User: The target is a GT2 family glycosyltransferase from Halobacteria.

Target sequence: MTDISVIIPTLKPPDEVECLDYLDSDSFSDYEVCLQDEPTVTSARNAGIDRAKADKLVFLDDDSRPRDGYLSLMSEIFETETAVAGRTVHPRDDVFAGNLTSHYDFGDEPRYVTRFWGCNMGVHRDVFDEIGGWDEKIPWGHEELELAERVLTASPIYYDPELVVDHPYADSVSDYLRKTYRQEMEQPYLWDKAGRSGREQWLMTLSDAVDPANYIGFPVRSALLHGAGTLARAAGRAHGIRRRDAVQTDRREPTPATGADR

Starting minibinder: MLTPEKFAEKMREKLKKEGFKLEKDPDLNDDDSFFYSIHRPNSKHTIVLEFDKDATPEEIEKKFRQAVKFLLELR

Co-folded model of the target and the binder:
């Protein structure tokens, strides 16, 4: 009987999936791994949920490095919790170490949180049965934010600081800026789901881009990264809003029956 | 018009009067978010709330009310 199903979205062959080396070294053996190569991270994770034999579902990325005892602790937590966030540690001493986000690390004490990340999280099958799977309209970037909001309608999210995964925040400055741009292209979709008008979305995008707090008050070594990140965020959001507007303008054919009944 | 952070502070003061301990988290930060910790005096459970800096008053109130619901259910 399989106690845990680990779902890992990846396009790599199994012998290149770094995470497997760390799972193989763990003494906990009552698990399976679902390596999923569907085209988007959300479609791959959903395919993994469909194939998984266990009810305890763990999501890791192909470059996640879970520390010893990870699966045993996750299994124990699932006895009393149905949504779980781990502690993700940036394993490098570079500009990303502790300077850009605390979303990965909620501190040294167990507590309940409102976010988790696909490189280090768990959700019980019963929760997915209640709320549905990952939103496949989000191919990559902010998909965890969208899922967490839905999970919180059914379950609190338990954070355990001993559930440690080593996972870099970004591989380089250019990687960080590209990822920021790409993830923020999806922000307008989240705003659409929240009922924000296109005018509001433009105002929020412009207001954030010109906010002096995003450019000043940082240590010298990270100040340019914060400013460049703010510009990448603004550019991504603007692209996402324009992409939606272009779809609306390109509607020239006779109107089919609307999707209102879907 | 109140900024989202100033509105969250108003909600914090309201909930404090209802017996919940709320603190702006001193260690958590992000470029586009702010964080609060909320807990009940007779419980060791803490909920960390994250708010986008563009959150509406309705979104902020909903998150606080959801956290209160969970704290009342947790033992």
């Amino acid at each position: 009987m399989t106690d845990i199903s680990v779902i890992i979205p990846t396009l790599k062959p199994p012998d290149e999936v770094e995470c497997l080396d760390y799972l193989d070294s763990d003494s906990f053996s009552d698990y399976e791994v679902c390596l999923q190569d569907e085209p988007t991270v959300t479609s791959a994770r959903n395919a993994g949920i469909d194939r998984a034999k266990a009810d305890k579902l763990v999501f890791l990325d192909d470059d996640s490095r879970p520390r010893d005892g990870y699966l045993s602790l996750m299994s124990e937590i699932f006895e009393t919790e149905t949504a779980v966030a781990g502690r993700t540690v940036h394993p490098r001493d570079d500009v990303f170490a502790g300077n850009l986000t605390s979303h990965y690390d909620f501190g040294d004490e167990p507590r309940y949180v409102t976010r988790f990340w696909g490189c280090n999280m768990g959700v019980h099958r019963d929760v997915f049965d209640e709320i549905g799977g990952w939103d496949e309209k989000i191919p990559w970037g902010h998909e965890e934010l969208e899922l967490a909001e839905r999970v919180l309608t059914a379950s609190p999210i338990y954070y355990d600081p001993e559930l440690v995964v080593d996972h870099p925040y970004a591989d380089s400055v250019s990687d960080y800026l590209r990822k920021t741009y790409r993830q923020e292209m999806e922000q307008p979709y989240l705003w659409d789901k929240a009922g924000r008008s296109g005018r509001e979305q433009w105002l929020m995008t412009l207001s954030d881009a010109v906010d002096p707090a995003n450019y000043i008050g940082f240590p010298v070594r990270s100040a340019l990264l914060h400013g460049a990140g703010t510009l990448a965020r603004a550019a991504g959001r603007a692209h996402g809003i324009r992409r939606r507007d272009a779809v609306q303008t390109d509607r020239r054919e006779p109107t089919p029956a609307t999707g209102a009944d879907r | 018009m109140l900024t989202p952070e100033k509105f969250a502070e108003k909600m914090r003061e309201k909930l404090k009067k209802e017996g919940f301990k709320l603190e702006k988290d001193p260690d958590l930060n992000d470029d586009d978010s702010f964080f609060y910790s909320i807990h009940r005096p007779n419980s060791k459970h803490t909920i960390v709330l994250e708010f986008d800096k563009d959150a509406t008053p309705e979104e902020i109130e909903k998150k606080f009310r959801q956290a209160v619901k969970f704290l009342l259910e947790l033992r």

The structures and binding effects discussed here may be plausible, but all are computed rather than measured.

What does p.Leu74Glu do to the binder?

Reply: Predicted binding is weaker, so the starting design remains the parent. Binder Leu74 rests against target Tyr112, whereas glutamate finds no lasting partner. Binder Phe70 also trades target Leu152 and Ser155 for Tyr112. A charged side chain probably makes a poor cover for that aromatic ring.

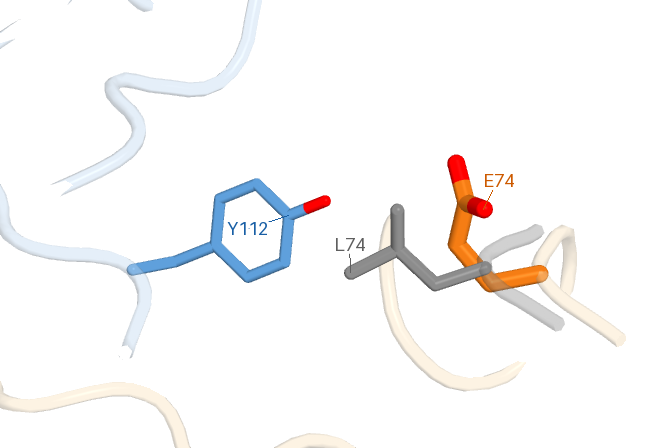
The p.Leu74Glu edit beside target Tyr112, with the old side chain gray, the new one orange and target residues blue. These views use one predicted model apiece and draw its polar contacts as dashes; a bond that most other predictions lack is treated as absent in the text.

User: What about p.Glu50His?

Reply: It gives a large predicted loss and is dropped. Glu50, on the binder's third strand, hydrogen-bonds to target His103 and forms a salt bridge with Arg115. Histidine hydrogen-bonds to Arg115 and, through the backbone, to Thr114, but loses His103 and the charge pairing. The site appears to need an acid.

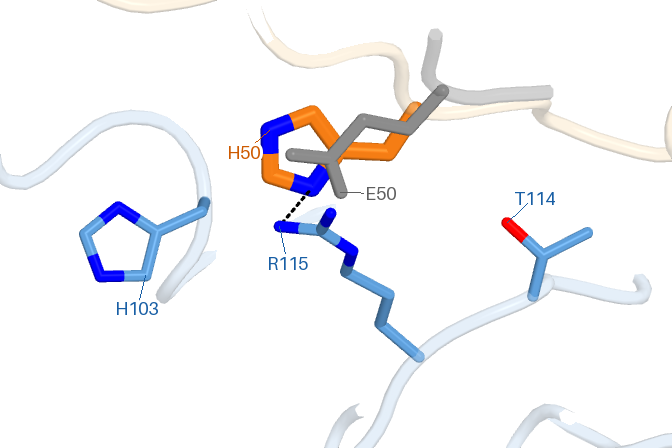
The p.Glu50His edit with target His103, Thr114 and Arg115.

User: And p.Leu28Asn + p.Leu74Asn?

Reply: The calculation strongly disfavors the pair, and the parent stays. In the parent, loop residue Leu28 lies against target Ser102 and Phe106, and Leu74 against Tyr112. The variant has no reliable bound arrangement. Making both positions polar plausibly costs hydrophobic contact, though their shares cannot be separated.

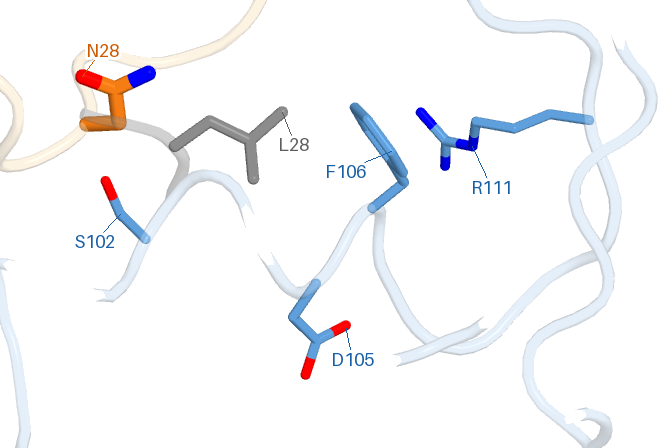
The p.Leu28Asn edit near target Ser102, Phe106 and Arg111.

User: How does p.Phe35Val + p.Ile47Ala fare?

Reply: By the model, it is far less likely to bind, so neither edit is kept. These binder strand residues normally meet target His103 and Tyr112, respectively. With both shortened, the binder cannot be placed with confidence. Lost bulk could undermine the interface or the binder's own sheet.

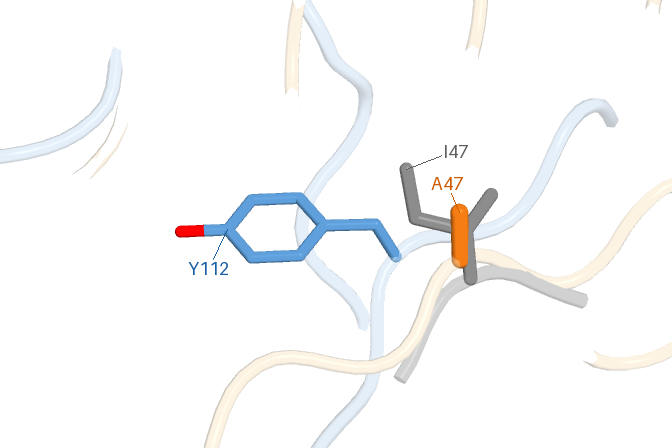
The p.Ile47Ala edit beside target Tyr112.

User: What happens with p.Ile47Thr?

Reply: Predicted binding is much weaker, and the parent is unchanged. Threonine still touches target Tyr112, although neighboring binder Val48 loses target Val113. The contacts alone hardly explain so large a drop. Position 47 may need isoleucine's larger, wholly nonpolar side chain.

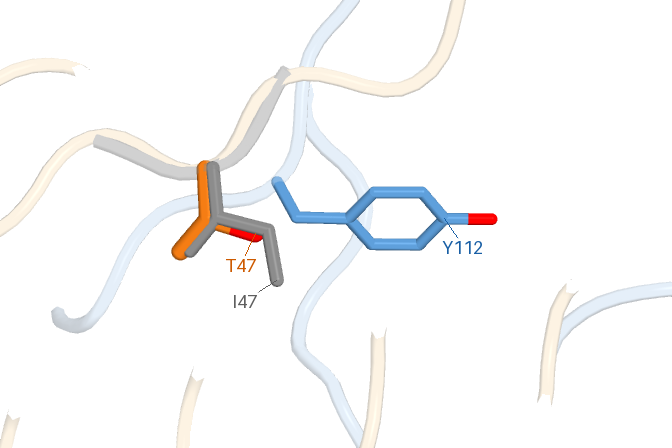
The p.Ile47Thr edit beside target Tyr112.

User: What does p.Val48Trp + p.Leu49Tyr do?

Reply: This variant is expected to be a much weaker binder and is set aside. Trp48 keeps valine's contacts with target Arg111, Tyr112 and Val113 and adds Phe106. Tyr49 presses on target Thr114, which leucine only grazes. However, binder Leu28 loses Phe106, while binder His45 and Thr46 lose their packing and backbone hydrogen bonding, respectively, with Tyr112. The added bulk may disturb the strand's fit.

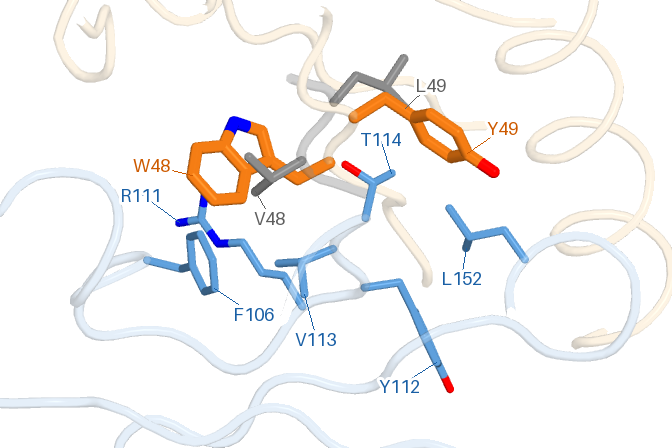
The p.Val48Trp + p.Leu49Tyr edits with target Phe106, Arg111, Tyr112, Val113 and Thr114.

User: And p.Phe35Ala + p.Glu59Leu?

Reply: The predicted loss is large, so the parent stands. Alanine removes the ring that meets target His103, and leucine cannot reproduce the salt bridge from Glu59, on the binder's second helix, to target Arg196. No dependable complex emerges, and either edit could be responsible.

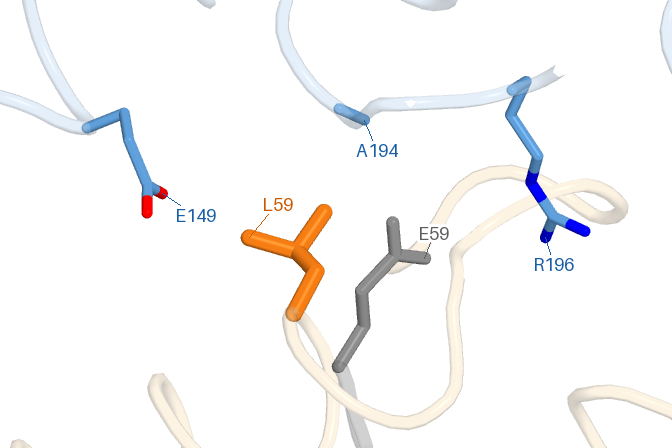
The p.Glu59Leu edit near target Glu149, Ala194 and Arg196.

User: What about p.Asp54Phe?

Reply: Predicted binding is stronger, and this variant becomes the parent. The binder loop keeps its backbone hydrogen bond to target Arg196, while the ring extends the packing from Met204 to Ser207 and Asp208. Covering more of that helix, and removing an acid near Asp208, probably outweighs the lost salt bridge between binder Asp52 and target Arg115.

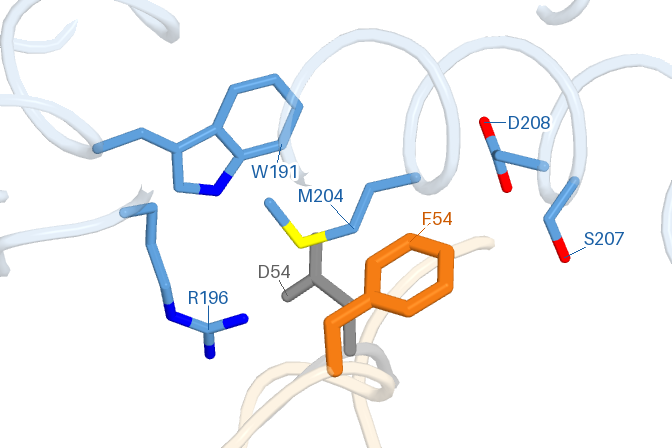
The p.Asp54Phe edit with target Arg196, Met204, Ser207 and Asp208.

User: How does p.Gln66Glu compare?

Reply: The calculation disfavors it, and it is not kept. Gln66, on the second helix, only brushes target Leu152 in this parent, and glutamate makes no stable contact. Binder Phe70 also loses Leu152, and binder His45 loses target Tyr112. A charge may be unwelcome beside this nonpolar spot.

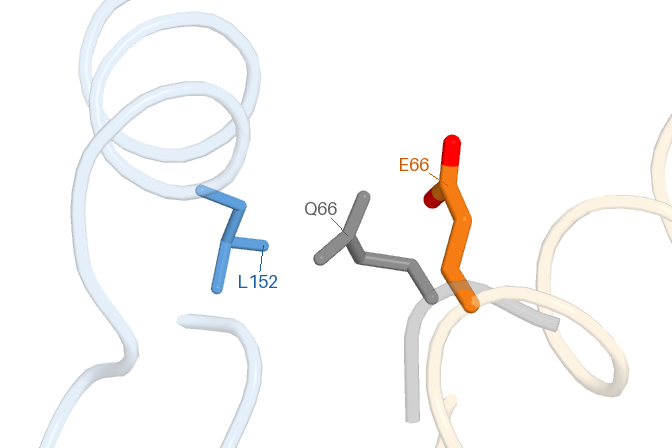
The p.Gln66Glu edit beside target Leu152.

User: What comes of p.Asn29Tyr + p.Lys63Ile?

Reply: There is a predicted gain, and both edits enter the parent. Asn29 only skims target Thr101 and Ser102, whereas Tyr29 nestles against Leu100, Phe218 and His226 and forms backbone hydrogen bonds with Ser102. Nearby, binder Asp32 gains a salt bridge to target Arg233. Ile63 gives up lysine's salt bridge to target Glu149 and finds no replacement. The new aromatic packing is a plausible cause, but neither edit is tested alone.

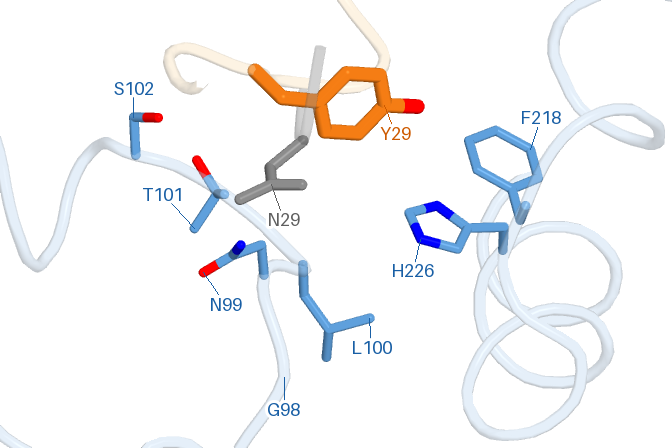
The p.Asn29Tyr edit with target Leu100, Ser102, Phe218 and His226.

User: And p.Leu28Thr + p.Phe35Ser?

Reply: By the model, this variant is less likely to bind, so the parent is retained. Thr28 loses leucine's packing on target Ser102 and Phe106, and Ser35 loses phenylalanine's faint contact with Ser102 and His103. Binder Tyr29 also loses its backbone pairing with Ser102, and binder Asp30 its hydrogen bond to target Thr101. The smaller, polar residues may leave this loop poorly supported.

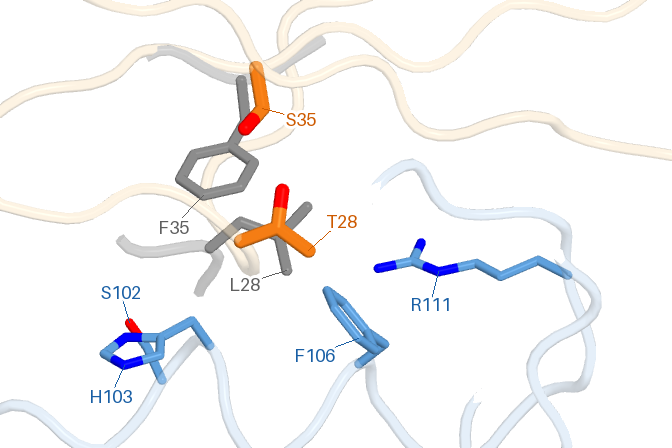
The p.Leu28Thr + p.Phe35Ser edits with target Ser102, His103 and Phe106.

User: What does p.Phe70His change?

Reply: Predicted binding is about the same, and the parent keeps Phe70. This helix residue lies against target Leu152, Ser155 and Pro156. Histidine loses Ser155 but keeps the others and hydrogen-bonds to the Leu152 backbone, which may compensate.

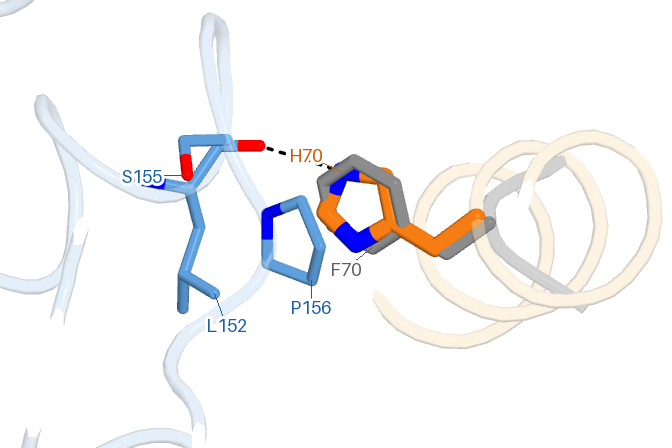
The p.Phe70His edit with target Leu152, Ser155 and Pro156.

User: How about p.Ser33Tyr + p.Leu49Met?

Reply: It is expected to be a weaker binder and is not carried forward. Ser33, on the binder's second strand, has no regular partner, while tyrosine reaches target His103 and hydrogen-bonds to Arg115. Met49, like leucine, just grazes target Thr114. These added contacts do not explain the loss.

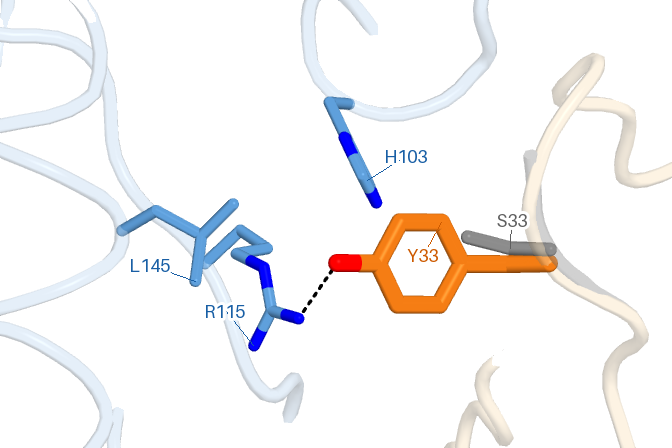
The p.Ser33Tyr edit near target His103, Arg115 and Leu145.

User: And p.Phe54Pro + p.Ala55Lys?

Reply: Predicted binding is far weaker, so both edits are discarded. Pro54 retains target Arg196 and Met204 but no longer reaches Ser207 or Asp208. Lys55, like alanine, scarcely meets Arg196, and puts a positive charge near it. Binder Lys53 also loses its salt bridges to target Asp208 and Asp211. Proline may reshape the loop, though its effect is not isolated.

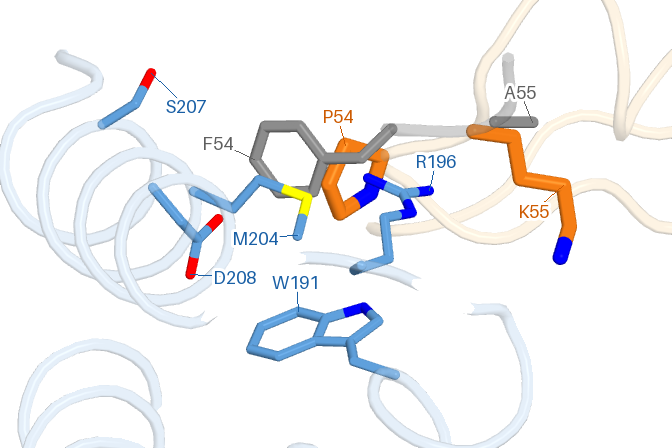
The p.Phe54Pro + p.Ala55Lys edits with target Arg196, Met204, Ser207 and Asp208.

User: What about p.Phe35Tyr?

Reply: The calculation shows essentially no change, and the parent keeps Phe35. Phenylalanine lightly touches target Ser102 and His103, and tyrosine only His103. The ring is preserved, and the hydroxyl appears to add little.

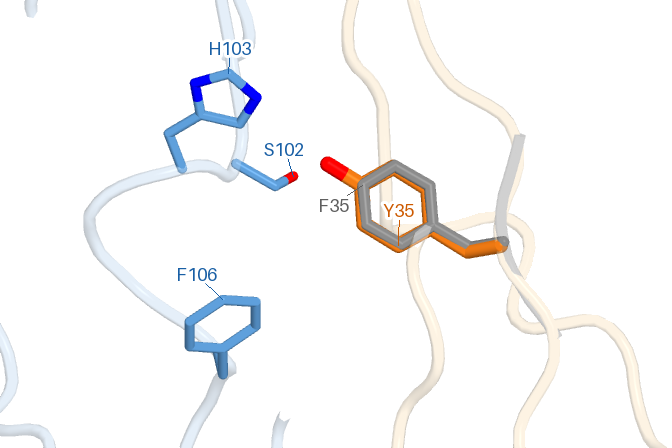
The p.Phe35Tyr edit with target Ser102, His103 and Phe106.

User: Which design is best overall, and what does this target want?

Reply: The best carries p.Asn29Tyr + p.Asp54Phe + p.Lys63Ile. Its predicted binding is far stronger than the starting design's, with a confidently modelled interface.

Final sequence: MLTPEKFAEKMREKLKKEGFKLEKDPDLYDDDSFFYSIHRPNSKHTIVLEFDKFATPEEIEKIFRQAVKFLLELR

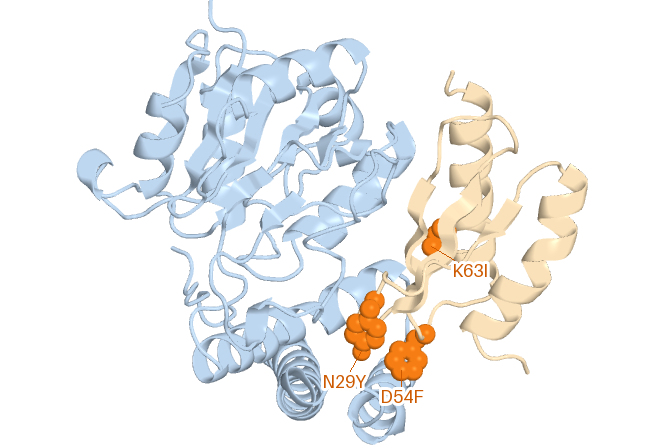
The final complex, with the target pale blue, the binder pale orange and side chains that differ from the start as orange spheres.

The predictions favor a binder strand paired with the backbone of target Tyr112, with nonpolar Ile47 and Leu74 against its ring and a compact Val48 alongside. They favor aromatic loop residues: Phe54 on target Met204, Ser207 and Asp208, and, with less direct evidence, Tyr29 against Leu100, Phe218 and His226. Binder Leu28 covers target Phe106. Position 35 tolerates phenylalanine or tyrosine, and position 70 phenylalanine or histidine.

Among charges, binder Glu50 pairing with target Arg115 has the clearest support. The model also pairs binder Asp31 with Arg233, Asp32 with Arg233 and Arg237, Lys53 with Asp208 and Asp211, and Glu59 with Arg196.

The predictions argue against acids at binder positions 66 and 74, threonine at 47 and histidine at 50. On the evidence of combined edits only, they also discourage small or polar residues at 28 and 35, bulky rings at 48 and 49, and proline at 54.